Mutating a Nanobody Against Glucosamine 6-Phosphate N-Acetyltransferase

The target was glucosamine 6-phosphate N-acetyltransferase from Aspergillaceae: MHPEITLHGPPGAAKLTRPTPSNPRPKDNPPLLTDALTVRNTVFIDEQGCSPESEIDEDDARSWHWVMYSSSRPGGEEDGGQGRKQDCEKEGVGKDEAVGVIRLVPPPHAPHEHHDISPAHAHTHTHTDNLNPVNDQVNDNIHSPVNQYDTIHEPYIKLTRVAVLPAYRGRNLGRKLVETAIDWARRNPGEIEHAYSRVVRGPEGLPDRDGGSGDVKWNGLVLVHAQVSVEGMYARLGFVTDEGMGRWHEEGIEHVGMWRRVDVVHES

The starting nanobody, numbered sequentially along its chain, was: QVQLQESGGGLVQPGGSLRLSCAASGTGSRLYAMGWYRQAPGKERELVASIITYRSTRYAESVEGRFTISRDNVKNTLYLQMNSLKPEDTAMYYCRDFIRNSWGQGTQVTVSS

Predicted structure:
């Protein structure tokens, strides 16, 4: 298998419609985003039981999306890219199947909520006479590189909506999607910074101190909210678990936060 | 989809104070990148204050030192405290969610003798 990965920039004001059996190719969606949403439907809704109402969210409009397509021509793997790019841009002409997706969300982000482990555990945790149990937490985080990050004030990107169709798993395609998005981000910090600047300044732009792109500079910090079952994959990609975020359930699946700082290519 | 509802406008004398509220509701409605705008009759809508989670608040020069933007995450509500009001602060005031590109309906502030 020799997959091709295609990037779609932020769709912006375009209203995305979730593909359904009765409307599988919504007319107003960009075709590659329909492919992305179709993979997300299969993995998150059909397989994992997530709510359809939350699948398209407020981040889709401002995010970068990659779609991975299967290829039927393994023999010409390094040489076959040029003709296929033309075909992919023509609404999936050539009948390659979308098999994987990843989404990159630029800053800013909603604050991380402190998730309760469970309602029963939360009641035990709220005992006020025991507000100072510091010794165990110090040992948990004393050597983590995450302690050196300003994860509250420093701009970061999130990698989200990482999915590979069940039939295509076990082939390191999830890893390939993550590496592709990270490599793009490292080479395109200006795109990330521009997206962030548009939010910080608002439509009219309030004055920045110093006229400053420095306020919006992205220095390579990356967050994932990883399902615990794939924490090992992210660890091998250089991500480190943030023990301070704890563990939480989203749609019945346990997650952890993980960080990586990547080297950014700045050009001027 | 976030829905935004402003309140707290009204008639006030020069030098007085008002506190505007913007309540958010709907799926995924946490407020973290927000602003207050105003539009006086015959003028363009202008941003007067903004708040982005974990960043310094920012203000237009015409209101700096008199207005304070804040957020209550428990109530999911954005505020604008307006002190030392002047007749030139008379306008329709709107809140906006920068992420979702959503606007409230507005609340009128009138500063007159």
């Amino acid at each position: 298998m020799h997959p091709e990965i295609t990037l779609h920039g932020p769709p912006g004001a375009a209203k995305l419609t979730r593909p359904t059996p009765s409307n599988p190719r919504p007319k107003d969606n960009p075709p590659l985003l329909t492919d992305a949403l179709t993979v997300r439907n299969t993995v998150f809704i059909d397989e994992q039981g997530c709510s359809p109402e939350s699948e398209i969210d407020e981040d889709d409009a401002r995010s970068w999306h990659w779609v991975m397509y299967s290829s039927s021509r393994p023999g010409g793997e390094e040489d076959g890219g040029q003709g296929r790019k033309q075909d992919c841009e023509k609404e999936g002409v050539g009948k390659d199947e979308a098999v994987g997706v990843i989404r990159l969300v630029p800053p800013p982000h909603a604050p991380h909520e402190h998730h309760d482990i469970s309602p029963a555990h939360a009641h035990t945790h709220t005992h006020t006479d025991n507000l100072n149990p510091v010794n165990d937490q110090v040992n948990d985080n004393i050597h983590s590189p995450v302690n050196q990050y300003d994860t509250i004030h420093e701009p970061y990107i999130k990698l989200t909506r990482v999915a590979v169709l069940p039939a295509y798993r076990g082939r390191n395609l999830g890893r390939k999607l993550v590496e592709t998005a990270i490599d793009w981000a490292r080479r395109n910090p200006g795109e990330i910074e521009h997206a962030y600047s548009r939010v910080v300044r608002g439509p009219e732009g309030l004055p920045d101190r110093d006229g400053g792109s420095g306020d919006v500079k992205w220095n390579g910090l990356v967050l994932v909210h990883a399902q615990v079952s794939v924490e090992g994959m992210y660890a091998r990609l250089g991500f480190v678990t943030d023990e301070g975020m704890g563990r939480w359930h989203e749609e019945g699946i346990e997650h952890v936060g993980m960080w990586r700082r990547v080297d950014v290519v700045h050009e001027s | 989809q976030v829905q935004l509802q402003e309140s707290g406008g009204g008639l006030v004398q020069p030098g007085g104070s008002l506190r505007l509220s913007c309540a958010a509701s709907g799926t995924g409605s946490r407020l973290y990148a927000m602003g207050w705008y105003r539009q006086a009759p015959g003028k363009e809508r202008e941003l007067v204050a903004s708040i982005i989670t974990y960043r310094s608040t920012r203000y237009a020069e015409s209101v700096e030192g008199r207005f304070t933007i804040s957020r209550d995450n428990v109530k999911n509500t954005l505020y604008l405290q307006m002190n030392s009001l002047k007749p030139e602060d008379t306008a329709m005031y709107y809140c906006r969610d920068f992420i979702r590109n959503s606007w409230g309906q507005g609340t009128q502030v009138t500063v007159s003798s």

All structures and binding effects described here were computed, not measured, and remain predictions however plausible they seem.

The first step, Y32->H in the binder's CDR1, was predicted to diminish binding. Tyrosine had rested against the target's P108, H109 and A110, whereas histidine reached only A110, and the binder's Y37 also lost touch with the target's E204. The smaller, more polar ring probably covered this loop less well. The starting design remained the incumbent, the best design so far.

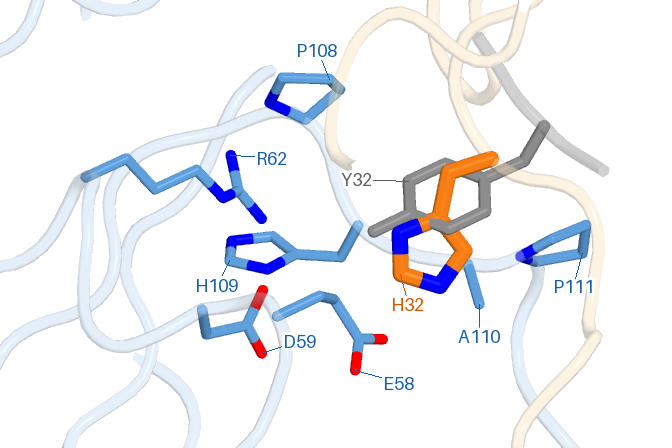
Y32->H near the target's P108, H109 and A110, with the old side chain gray, the new one orange and target residues blue. In every panel, a dashed line is a polar contact in that particular model; the text follows the consensus of the predictions, so the two can differ.

S50->A in CDR2 was computed to be unfavorable and was dropped. Serine had only grazed the target's V200 and L206, and alanine grazed L206 alone. Elsewhere, the binder's Y37 parted from the target's E204, and its R55 from the target's V200. Removing the hydroxyl may have disturbed neighboring side chains.

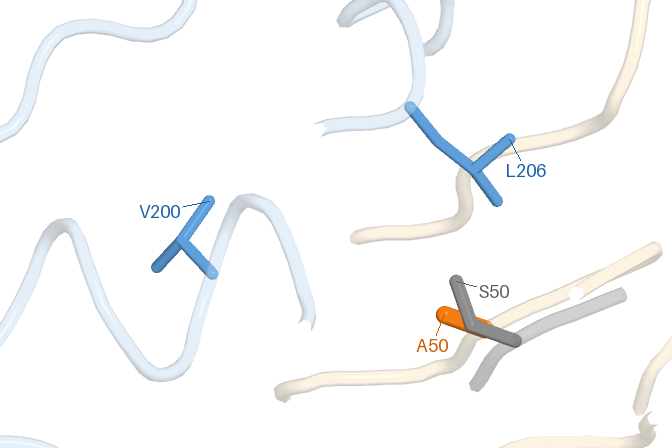
S50->A beside the target's V200 and L206.

S56->F + T57->I, both in CDR2, was predicted to strengthen binding and became the incumbent. Neither original residue had touched the target consistently. F56 now lay against the target's Y196, V200 and D215, a partly hydrophobic patch suited to an aromatic ring, while I57 still made no lasting contact. The binder's Y32 gained a hydrogen bond to the target's R62, and its R55 traded the target's V200 for H153, although its R30 and Y54 each lost an interaction. The contacts pointed to F56, but this step could not separate the two mutations.

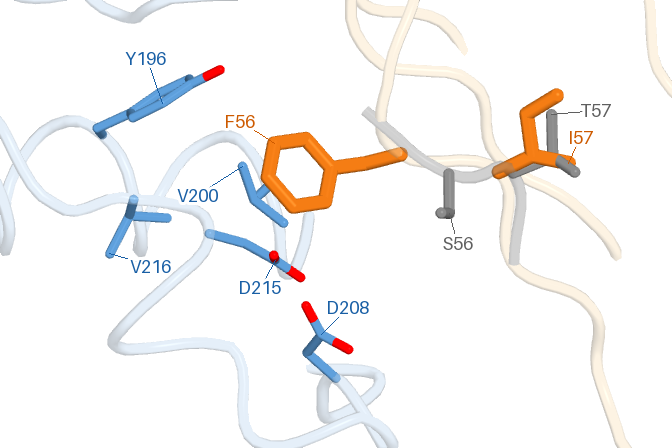
S56->F + T57->I near the target's Y196, V200 and D215, with the old binder laid onto the new pose.

R58->I + R100->G was far inferior by the score and was rejected. In CDR2, R58 had hydrogen-bonded to the backbone of the target's V200 and touched L206 and D208. In CDR3, R100 had formed a salt bridge with the target's E58. Neither replacement could supply those polar side-chain interactions, and the variant could not be placed reliably on the target. Either mutation, or both, might have been responsible.

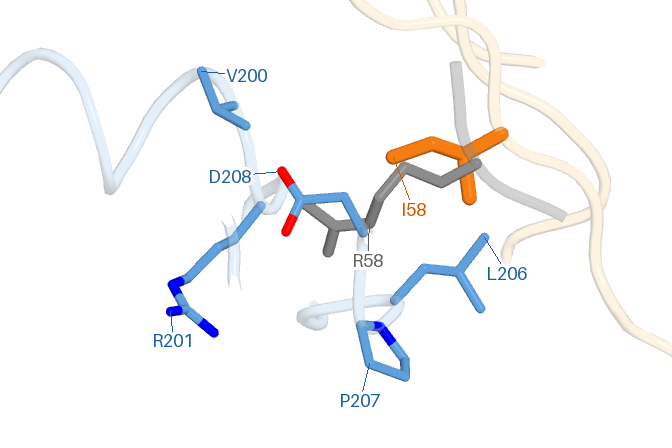
R58->I near the target's V200, L206 and D208.

F98->M + I99->L in CDR3 was predicted to weaken binding greatly and was discarded. F98 had covered the target's G202 and P203, and I99 had nestled among its E58, R62 and V199. Both replacements were hydrophobic, yet no dependable complex emerged. Shape may have mattered, since methionine lacks a flat ring and leucine branches farther from the backbone than isoleucine.

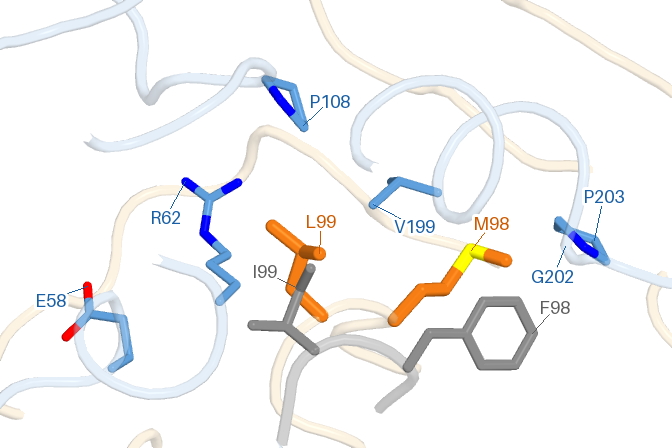
F98->M + I99->L near the target's E58, R62, V199, G202 and P203.

I52->L in CDR2 was computed to be strongly unfavorable, and the incumbent stood. Isoleucine had fitted against the target's P108, V199 and V200, but with leucine the binding geometry became uncertain. Because these side chains are isomers, the result suggested a site sensitive to the position of the branch.

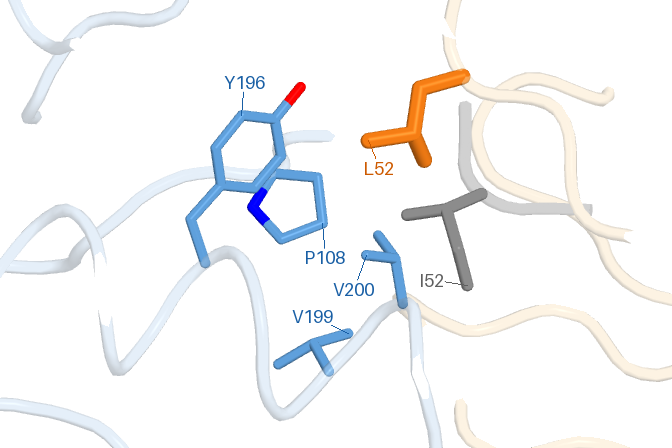
I52->L near the target's P108, V199 and V200.

Y54->F in CDR2 left predicted binding essentially unchanged and was not adopted. Both rings lay against the target's P111 and I152, so the tyrosine hydroxyl appeared to contribute little.

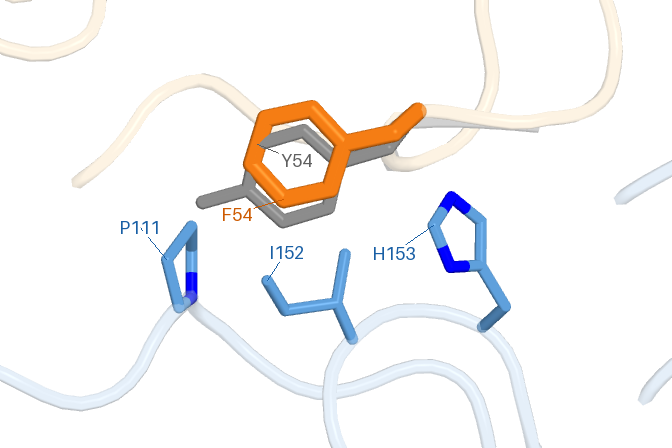
Y54->F beside the target's P111 and I152.

R58->Y was predicted to boost binding and was carried forward. Arginine had touched the target's V200, L206 and D208, with a hydrogen bond to the V200 backbone, while tyrosine kept only L206. The binder shifted, bringing its N73 against the target's P111. A shorter set of contacts did not itself explain the gain. An aromatic ring may have suited the leucine better, and it removed a positive charge that in the starting design had sat near the target's R209.

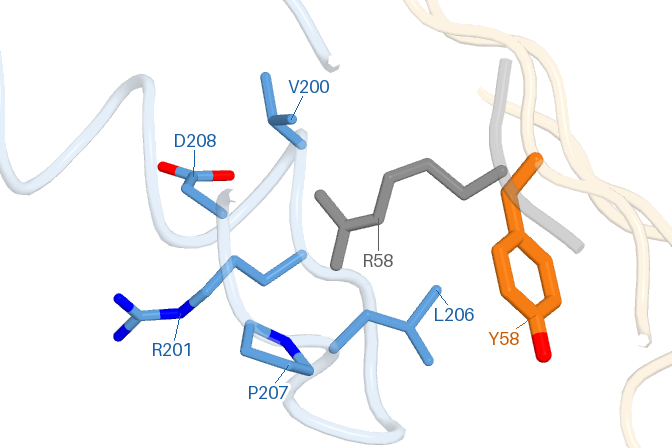
R58->Y near the target's V200, L206 and D208.

With I99->T, the design was far inferior by the score and was set aside. Isoleucine had contacted the target's E58, R62 and V199, whereas the threonine variant found no credible placement. Threonine keeps the branch near the backbone but is smaller and polar. This site seemed to need nonpolar bulk, which can lie against valine and the carbon stems of charged side chains.

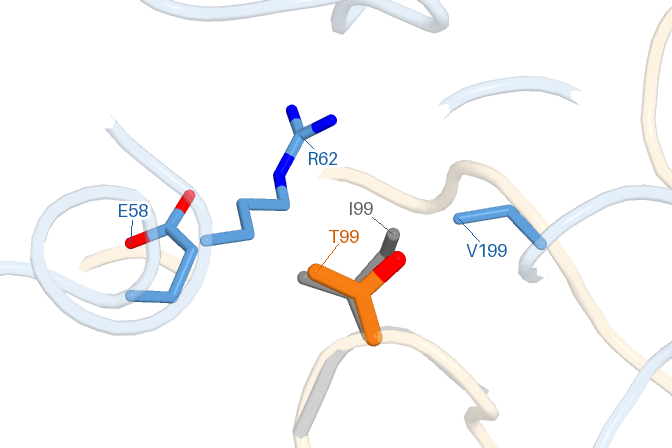
I99->T near the target's E58, R62 and V199, with the variant laid onto the earlier design's pose.

I52->L + R55->G in CDR2 was predicted to diminish binding severely and was not kept. I52 had adjoined the target's P108, V199 and V200, while R55 had lain along its H153 and D215 and hydrogen-bonded to their backbones. The modelled complex was again unreliable. Since I52->L alone had done as much to an earlier incumbent, the pair revealed little about R55.

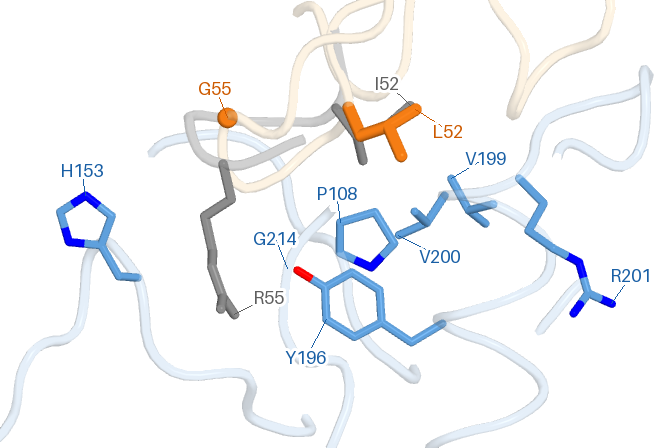
I52->L + R55->G near the target's P108, H153, V199 and V200, with the variant laid onto the earlier design's pose.

R55->G alone was computed to be unfavorable, though less so than the pair, and was also rejected. Glycine retained none of the arginine's contacts with the target's H153 and D215. The binder moved, so that its Y54 met the target's H153 and its T53 left the target's P108. The long, hydrogen-bonding side chain apparently helped hold CDR2 in place.

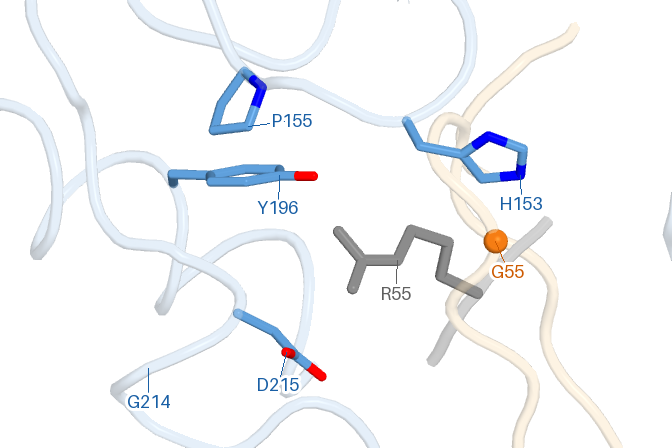
R55->G near the target's H153 and D215.

L31->I in CDR1 was superior by the score and gave a new incumbent. Leucine had made no persistent contact, and isoleucine merely brushed the target's P111. The binder's F56 gained the target's D210, but its R30 lost the target's A110, and its I52 lost the target's P108 and V199. These changes did not clearly account for the improvement, which may have come indirectly from the shape of the loop.

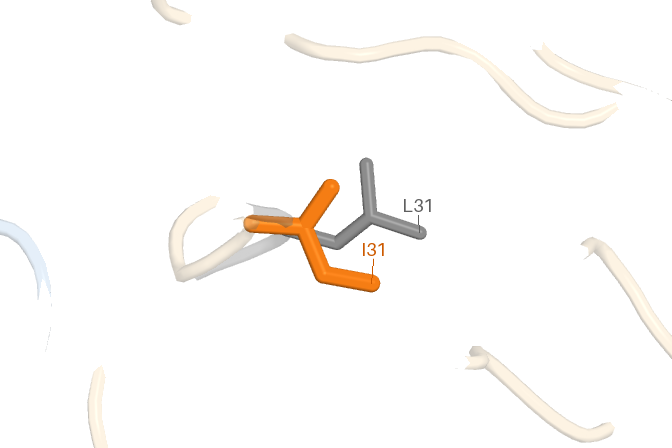
L31->I, with no target residue close enough to be drawn.

F56->S, a return to the starting residue, was predicted to weaken binding sharply and was discarded. Phenylalanine had spanned the target's Y196, V200, D210 and D215, and with the small, polar serine no trustworthy arrangement was found. Because I57 stayed in place, this step isolated the importance of the ring in the incumbent and supported crediting it with the earlier gain.

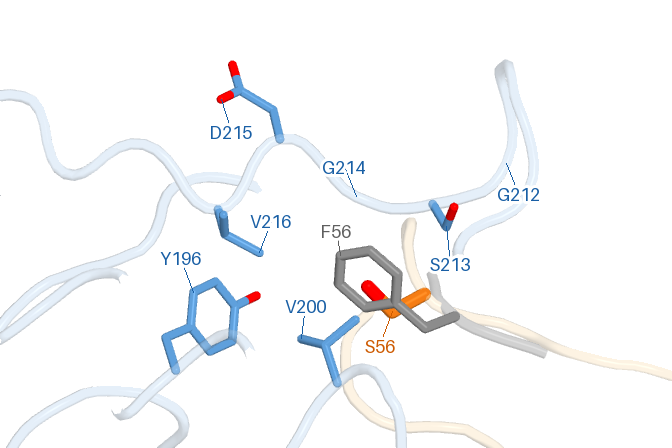
F56->S near the target's Y196, V200 and D215.

I52->V + I99->D was computed to be highly unfavorable, leaving the incumbent in place. I52 had touched the target's V200, and I99 its E58, R62 and V199. The variant adopted a different pose, with V52 against the target's P24 and D99 in a salt bridge with its R25. In the original pose, valine would have offered less surface and aspartate would have put a negative charge near the target's E58. Either could have prompted the move, and the new salt bridge evidently did not compensate.

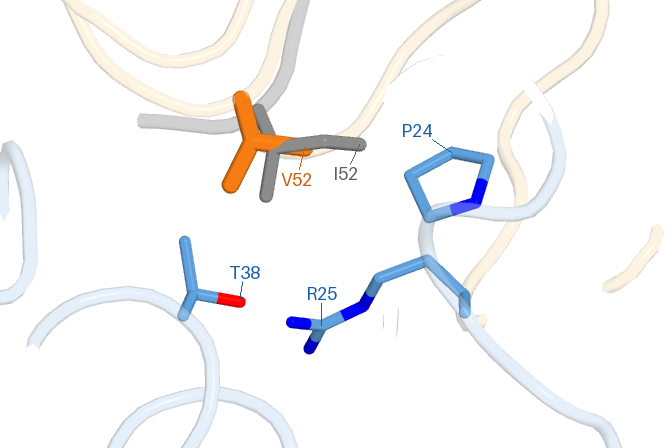
I52->V near the target's P24 and R25, with the old binder laid onto the new pose.

R55->L + I99->H was far inferior by the score and was dropped. R55 had made a backbone hydrogen bond with the target's H153 and a salt bridge with its D215, neither available to a leucine side chain. Histidine introduced a polar ring where I99 had met the target's E58, R62 and V199. The variant had no convincing fit, in keeping with earlier losses at both positions, although the blame could not be apportioned.

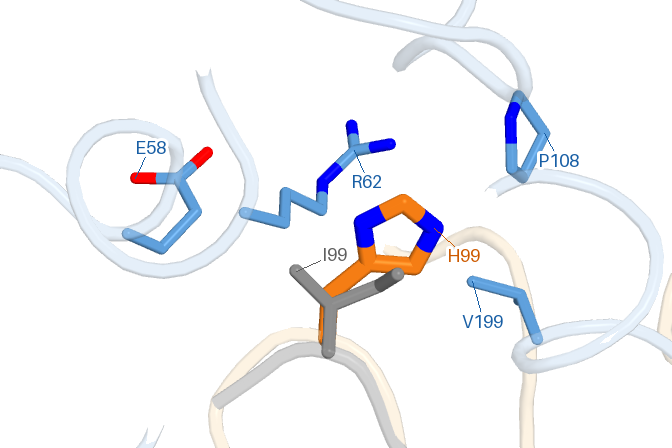
I99->H near the target's E58, R62 and V199, with the variant laid onto the earlier design's pose.

The best design overall carried L31->I + S56->F + T57->I + R58->Y. It was predicted to bind far better than the starting nanobody, with a confidently modelled interface.

Its sequence was: QVQLQESGGGLVQPGGSLRLSCAASGTGSRIYAMGWYRQAPGKERELVASIITYRFIYYAESVEGRFTISRDNVKNTLYLQMNSLKPEDTAMYYCRDFIRNSWGQGTQVTVSS

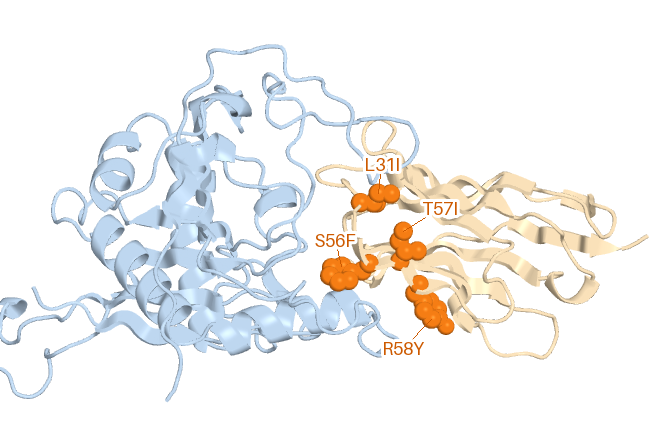
The whole final complex, with the target pale blue, the binder pale orange and the side chains that differ from the start as orange spheres.

For this target, the predictions favored a core of precisely shaped hydrophobic side chains. The binder's I52 met the target's V200, its F56 covered the target's Y196 and V200, and its I99 sat between the target's V199, E58 and R62. Around this core, the predictions preferred tyrosine at binder position 32 for the target's P108 to P111 loop and R62, tyrosine at 58 for the target's L206 and R209, and arginine at 55 for the target's H153 and D215. Either aromatic residue tried at binder position 54 served, while isoleucine at 31 and serine at 50 were preferred for less evident reasons.

Other binder contacts were never tested singly. F98 lay over the target's G202 and P203, Y37 and L47 met its E204, and R30, R96 and R100 formed salt bridges with its E113, E204 and E58, respectively. The predictions argued most clearly against leucine at binder position 52, a polar residue at 99, and smaller replacements for Y32, R55 or F56.